# Fitting a nanobody to a Giardia cystatin

This site on the cystatin domain-containing protein of Giardia intestinalis posed a mixed chemical problem. A nanobody had to cover exposed nonpolar side chains while accommodating the charged and backbone groups beside them, which are costly to strip of water. All structures and binding effects described here were predicted by computer, not measured.

Target: MLVGGWTELAPADINGKVREAAAAKIAEEVSGATIAEVIKASSQVVRGVNTMLLTRLSTGAHYIVVVWFDLKNYVVTTLKEYTGSLASFTWPIRE

Starting nanobody: QVQLVESGGGLVQAGGSLRLSCAASRSLDISYIMGWYRQAPGKQRELVADILSNGYANYADSVKGRFTIARDNAKNTAYLQMNSLKPEDTAVYYCNADRADRDSSDLWGQGTQVTVSS

The two are predicted to dock like this:
Amino acid sequence: MLVGGWTELAPADINGKVREAAAAKIAEEVSGATIAEVIKASSQVVRGVNTMLLTRLSTGAHYIVVVWFDLKNYVVTTLKEYTGSLASFTWPIRE
Amino acid sequence: QVQLVESGGGLVQAGGSLRLSCAASRSLDISYIMGWYRQAPGKQRELVADILSNGYANYADSVKGRFTIARDNAKNTAYLQMNSLKPEDTAVYYCNADRADRDSSDLWGQGTQVTVSS
């Protein structure tokens, strides 16, 4: 279990609606890029459910994406490039 | 395999109350949303209420102020307190558990009949 109530998810198991929301936002904001791979994923219960993804894009860049399900809609609330080492990657979560 | 077991349905006069329970056979991951759907004859199944493990709840407009959903995580159980019942609340009520974060089969109970007579 991660700090802040985040729980890791297998990338292969991520909800299709989360993937769709993330992909649409990435295509919109990163010049039509697509998600080549979801490298890591985690989720958190809030006033809804956050799902956070570490993605590799068709461009080769890595992005952190947070999708919030507010019990009705799936909304991307974070899209941020990750430029660090994958080997040393840690989720950008606060205490 | 997790199973959901519903109880508490029945026949009640308009203005009355019922309390439904839904117990999961094993602990659910904290990311599960537990809830209740209902289906009247000839109608589509509709969400009644759902609730997160932290107590945050959502209600259909038709039941707000009359129904209260609660969840006891230690008992893996959700409760639906139905007050001020109306004939239009008559339906089969289904417990559901689902996750917003991952693809999984929805978990469904077998349903419990609620009948509200005038």
């Amino acid at each position: 279990m991660l700090v802040g109530g985040w729980t890791e998810l297998a990338p292969a198991d991520i909800n299709g609606k989360v993937r769709e929301a993330a992909a649409a936002k990435i295509a919109e904001e990163v010049s039509g890029a697509t998600i080549a791979e979801v490298i890591k994923a985690s989720s958190q219960v809030v006033r809804g459910v956050n799902t956070m993804l570490l993605t590799r894009l068709s461009t080769g860049a890595h992005y952190i994406v947070v999708v919030w399900f507010d019990l009705k809609n799936y909304v991307v609330t974070t899209l941020k490039e990750y430029t660090g080492s994958l080997a040393s990657f840690t989720w950008p979560i606060r205490e | 395999q997790v199973q959901l077991v519903e109880s508490g349905g029945g026949l009640v006069q308009a203005g009355g109350s019922l309390r439904l329970s839904c117990a999961a056979s094993r602990s659910l991951d904290i990311s599960y949303i537990m809830g209740w759907y209902r289906q009247a004859p000839g109608k589509q199944r509709e969400l009644v209420a759902d609730i997160l493990s932290n107590g945050y709840a959502n209600y259909a407009d038709s039941v707000k102020g009359r129904f209260t959903i609660a969840r006891d995580n230690a008992k893996n159980t959700a409760y639906l307190q139905m007050n001020s019942l109306k004939p239009e609340d008559t339906a089969v009520y289904y417990c559901n558990a689902d996750r917003a974060d991952r693809d999984s089969s929805d978990l469904w109970g077998q349903g419990t009949q609620v009948t509200v007579s005038s």

Numbering is sequential along each chain, not an antibody scheme. Each variant was made from the best design so far, called the reference, and compared with it.

Initially, binder I33 in CDR1 and L52, N54, Y56 and N58 in CDR2 covered the area around target V45, F69 and L71. In CDR3, binder A100 met target V49, F69 and Y74, while D101 to D103 ran alongside target D13 and N15.

## CDR3 and the target's D13 to G16 segment

Regarding the target, the N58->D + D103->P variant was predicted to be a far worse binder than the reference. Binder N58 had rested on target L71, while binder D103 touched target N15 and hydrogen-bonded to the backbones of D13 and G16. No reliable pose emerged. Proline lacks an amide hydrogen and restricts the backbone, so it may have disrupted those bonds, though the new charge at 58 could also have hurt.

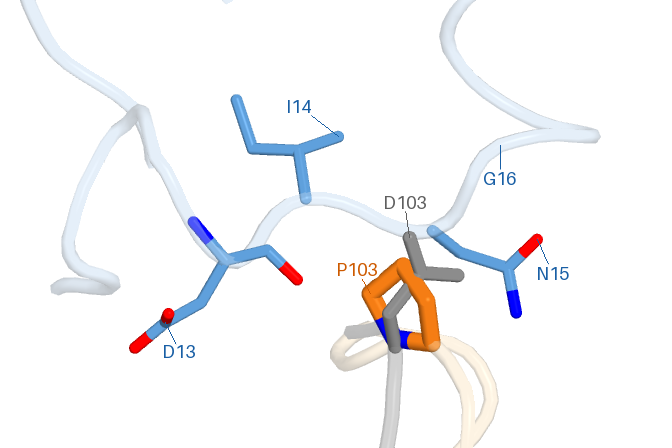
D103->P laid onto the reference pose, with the old side chain gray, the new one orange and target D13 to G16 blue. These views use one predicted model apiece and draw its polar contacts as dashes; some don't hold up in repeat predictions, and the text doesn't count them.

Carrying R99->F, the binder was expected to be much weaker than the reference. Binder R99 had only grazed target L9 and N15, so lost contacts hardly explained why the variant could not be placed. Perhaps the aromatic ring altered the shape of CDR3.

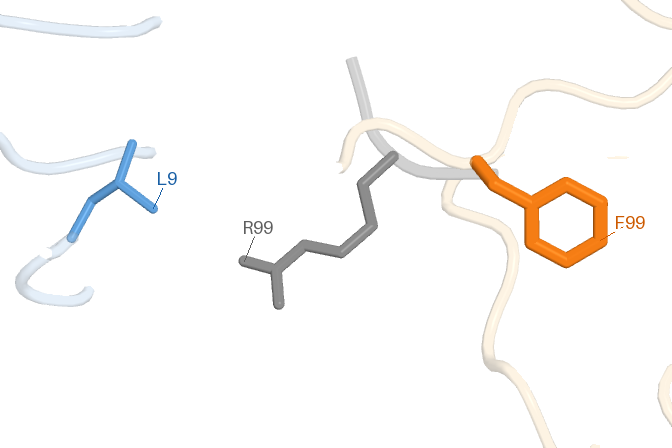
R99->F beside target L9.

Note that R102->I was expected to strengthen the complex, and it entered the reference. The arginine had formed a salt bridge with target D13. Isoleucine gave that up but still lay against D13 and added packing with target L9. An exposed ion pair often contributes little, so the nonpolar contact may have been a good trade.

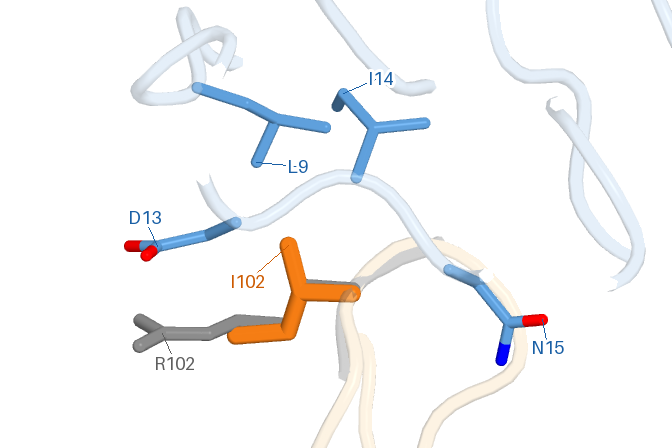
R102->I with target L9, D13, I14 and N15.

I33->V + D103->P was a large predicted loss for binding. Binder I33 had contacted target F69 and L71, and binder D103 had bonded to the target backbone, but the variant found no convincing pose. The recurrence of proline made it a suspect, although shortening residue 33 could also have cost packing.

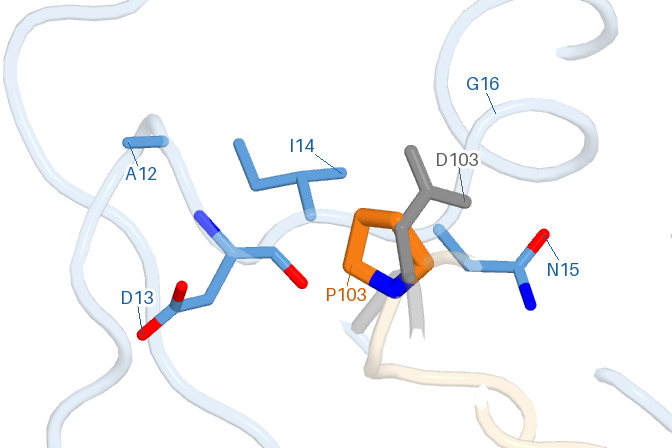
D103->P beside target A12 to G16.

The A100->Q + I102->E variant was modelled as a far worse binder than the reference. Binder A100 had fitted against target V49, F69 and Y74, and binder I102 against target L9 and D13. With no dependable pose, I could only infer that glutamine crowded the hydrophobic cluster, that glutamate repelled target D13, or both.

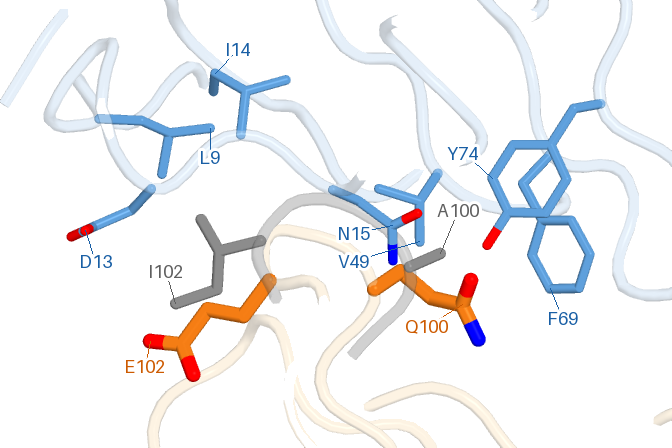
A100->Q + I102->E laid onto the reference pose, near target L9, D13, V49, F69 and Y74.

## CDR2 and CDR3 across the hydrophobic face

With Y56->E + I102->V, the binder was predicted to be much weaker than the reference. Binder Y56 had lain against target R47 and L71. Glutamate might have complemented that arginine, but it removed the ring's broad surface, while valine shortened the side chain that reached target L9. The pose was uncertain, and the two effects could not be separated.

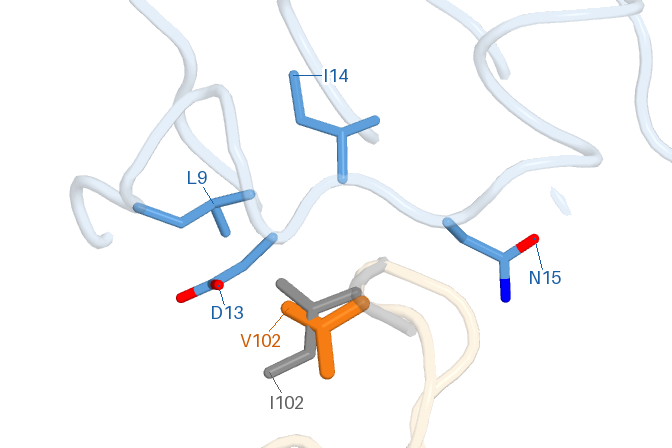
I102->V with target L9, D13, I14 and N15.

N54->M + I102->A was expected to weaken the complex greatly. Binder N54 had touched target V45 and hydrogen-bonded to the V46 backbone, whereas methionine merely leaned on V46. Alanine at 102 kept target D13 but no longer reached L9. Binder A100 also lost its packing with target Y74, and a new contact between binder I30 and target V45 evidently did not compensate.

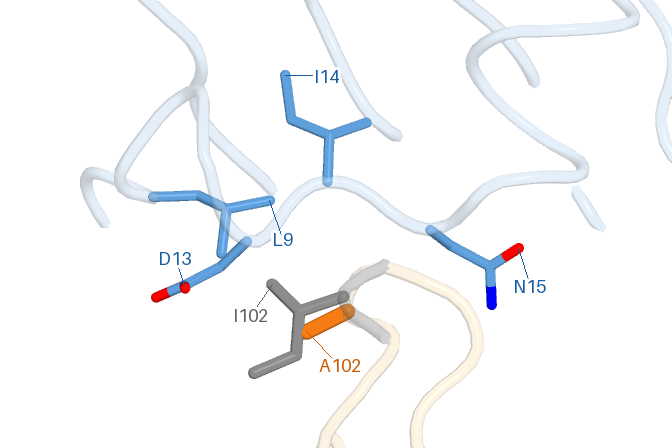
I102->A with target L9, D13, I14 and N15.

A100->I + D103->Y was a heavy loss for computed binding. No trustworthy pose remained. A branched isoleucine may have been too large where alanine met target V49, F69 and Y74, and tyrosine may have disturbed the aspartate's bonds to target D13 and G16.

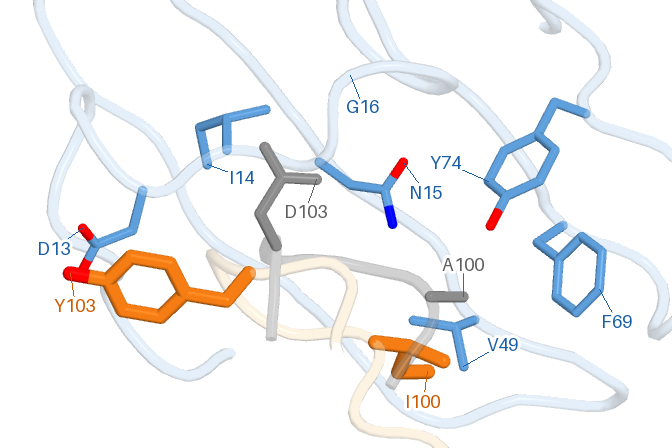
A100->I + D103->Y laid onto the reference pose, near target D13, G16, V49, F69 and Y74.

Against this target, the L52->P variant was predicted to bind far worse than the reference. Binder L52 had spanned target V45, G48 and L71, and the variant had no clear placement. Proline offered less nonpolar reach and probably strained the backbone leading into the CDR2 turn.

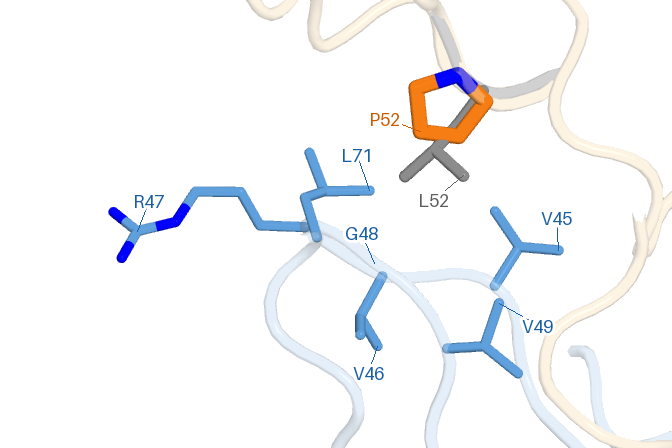
L52->P with target V45 to V49 and L71.

Carrying D101->G, the binder was modelled as much weaker than the reference. Binder D101 had touched target L9, hydrogen-bonded to target S43 and paired backbone to backbone with target N15. Glycine removed the side chain and probably loosened the loop, either of which could explain the lack of a settled pose.

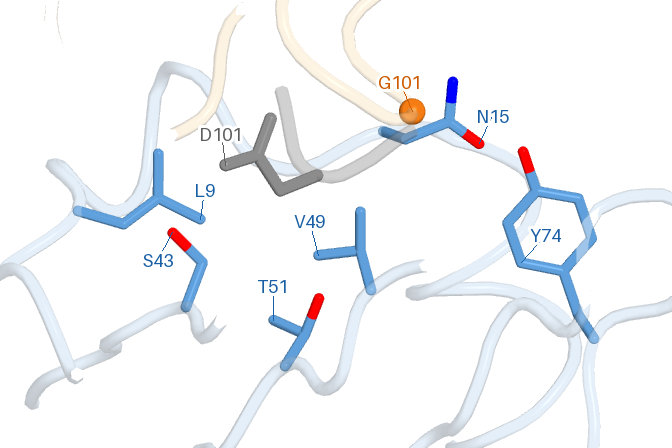
D101->G with target L9, N15, S43, V49, T51 and Y74.

Note that I102->G + D103->P was expected to weaken the complex severely. The variant could not be positioned reliably. Glycine left no side chain to cover target L9, and proline again altered a backbone that had paired with target D13. Every variant containing P103 had fared badly, but always alongside another mutation.

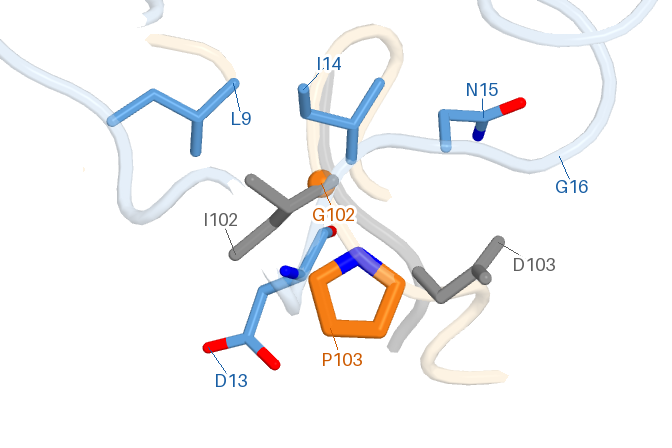
I102->G + D103->P with target L9 and D13 to G16.

N54->L + A100->H was a major predicted loss for binding. Leucine's side chain could not reproduce the asparagine's hydrogen bond to target V46, and histidine put a polar ring where a methyl group had met target V49, F69 and Y74. No credible pose emerged, so crowding at 100 remained an inference, though one consistent with the glutamine and isoleucine variants.

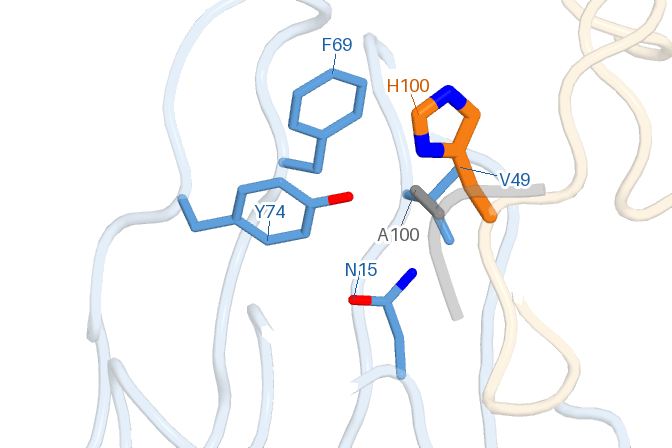
A100->H laid onto the reference pose, near target N15, V49, F69 and Y74.

The S53->E + I102->D variant was computed to be a far worse binder than the reference. Binder S53 had only brushed target V45, whereas binder I102 had sat against target L9 and D13. The new pose was unresolved. As with glutamate at 102, repulsion from target D13 was plausible, but the acid at 53 may have contributed.

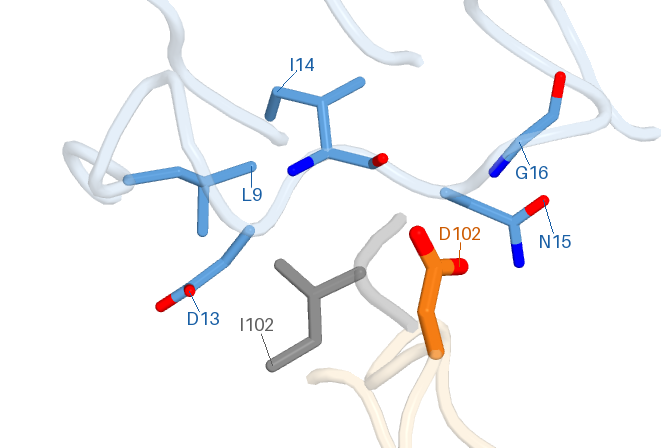
I102->D laid onto the reference pose, near target L9 and D13 to G16.

Carrying Y56->Q, the binder was expected to be far weaker than the reference. This mutation isolated the tyrosine, and without it no well-defined complex appeared. Its flat ring probably covered target R47 and L71 in a way that neither glutamine nor the earlier glutamate could.

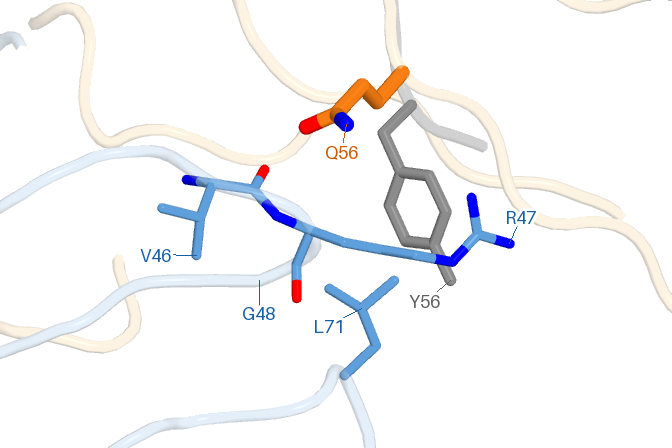
Y56->Q with target V46, R47, G48 and L71.

L52->I + N58->T was predicted to weaken the complex sharply. Yet binder I52 kept the leucine's contacts with target V45, G48 and L71 and added R47, while binder T58 still touched target L71. The contacts did not explain the result.

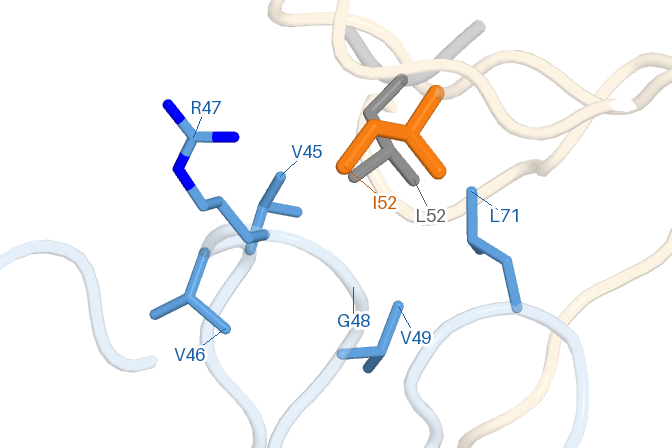
L52->I with target V45 to V49 and L71.

## Around target S43

I30->S + S31->R was a predicted gain for binding, and both mutations joined the reference. Binder residue 30 only skimmed target V45 before and after. Binder S31 had scarcely reached target S43 and V45, but arginine lay along T7 and V45 and hydrogen-bonded to S43. The backbone of binder A100 also gained a bond to target Y74. Arginine's reach and polar tip offered a plausible explanation, although neither mutation was tested alone.

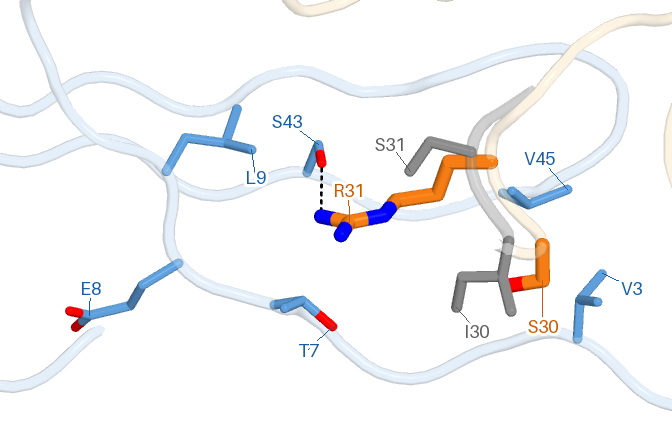
I30->S + S31->R with target T7, E8, L9, S43 and V45.

Regarding the target, the D101->Y variant was predicted to be a much worse binder than the reference. The aspartate had fitted beside target L9 and bonded to S43 and N15, while tyrosine gave no reliable pose. Together with the glycine result, this suggested that the position needed a compact hydrogen-bonding side chain.

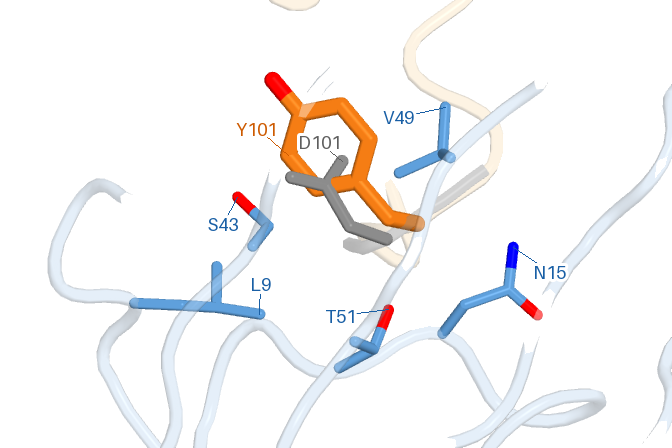
D101->Y with target L9, N15, S43, V49 and T51.

## The flanks at target L71 and D13

With D50->E + A57->S, the binder was expected to be stronger than the reference, and the pair was carried forward. Binder D50 had hardly reached target L71, whereas the longer glutamate packed against it. Binder residue 57 made no lasting target contact in either form. Binder L52 gained target R47, while binder I33 lost target L71 and binder I102 lost target L9. The interface seemed to have resettled, and neither mutation could be credited alone.

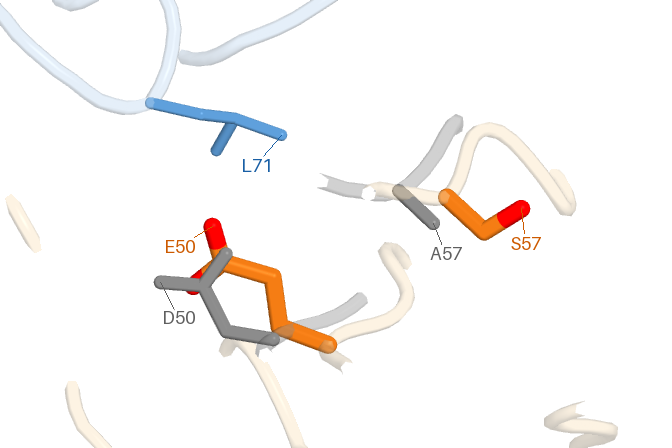
D50->E + A57->S with target L71.

Note that D103->S was expected to leave the complex about as stable as before, so the reference kept its aspartate. Serine lost the contacts with target N15 and G16, but preserved the backbone pairing with target D13 and added a hydrogen bond to that residue's backbone. The charge therefore seemed dispensable, and backbone geometry may have mattered more, consistent with the proline and tyrosine variants.

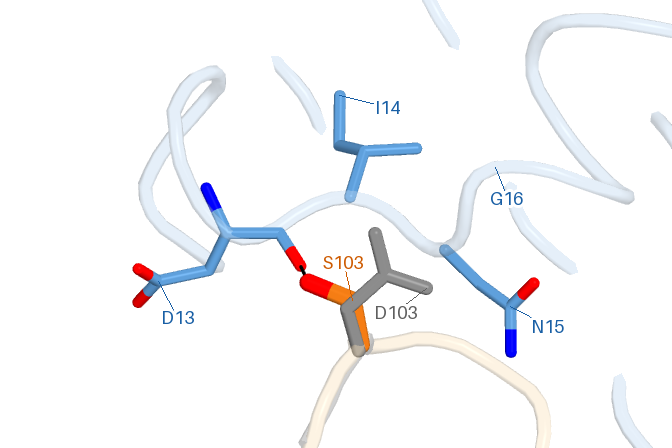
D103->S with target D13 to G16.

## The whole interface

The best design combined I30->S + S31->R + D50->E + A57->S + R102->I and was predicted to bind far better than the starting nanobody, with a confidently modelled interface.

Final nanobody: QVQLVESGGGLVQAGGSLRLSCAASRSLDSRYIMGWYRQAPGKQRELVAEILSNGYSNYADSVKGRFTIARDNAKNTAYLQMNSLKPEDTAVYYCNADRADIDSSDLWGQGTQVTVSS

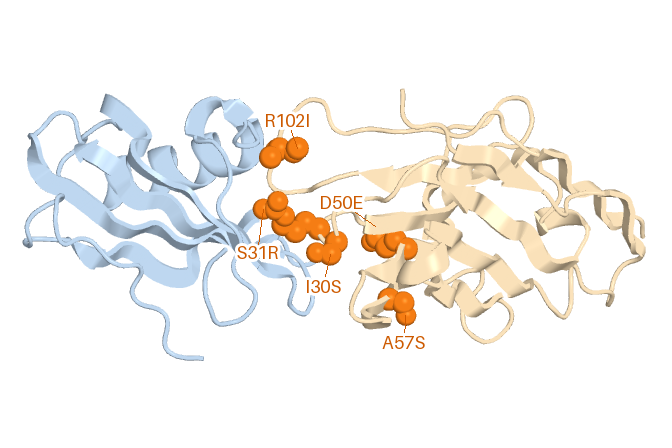
The final complex, with the target pale blue, the binder pale orange and side chains that differ from the start as orange spheres.

On the hydrophobic face, the predictions favored binder L52 against target V45, R47 and G48, and an aromatic Y56 against target R47 and L71. Evidence from paired mutations also supported binder I33 on target F69, a hydrogen-bonding N54 at target V46, and a small A100 against target V49, F69 and Y74. Longer side chains were favored at binder 31 (arginine, reaching target T7 and S43) and 50 (glutamate, reaching target L71), each with its accompanying serine mutation.

Along CDR3, the predictions favored a compact, polar D101 bonded to target S43, and a backbone able to pair with target D13 and N15. Isoleucine was preferred at binder 102, although its contact with target L9 did not persist, and either aspartate or serine served at 103.

The predictions argued against proline at binder 52, phenylalanine at 99, losing the ring at 56, and glycine or tyrosine at 101. Less certainly, since these were never tested alone, they also disfavored bulk at 100, acidic or smaller residues at 102, and proline or tyrosine at 103.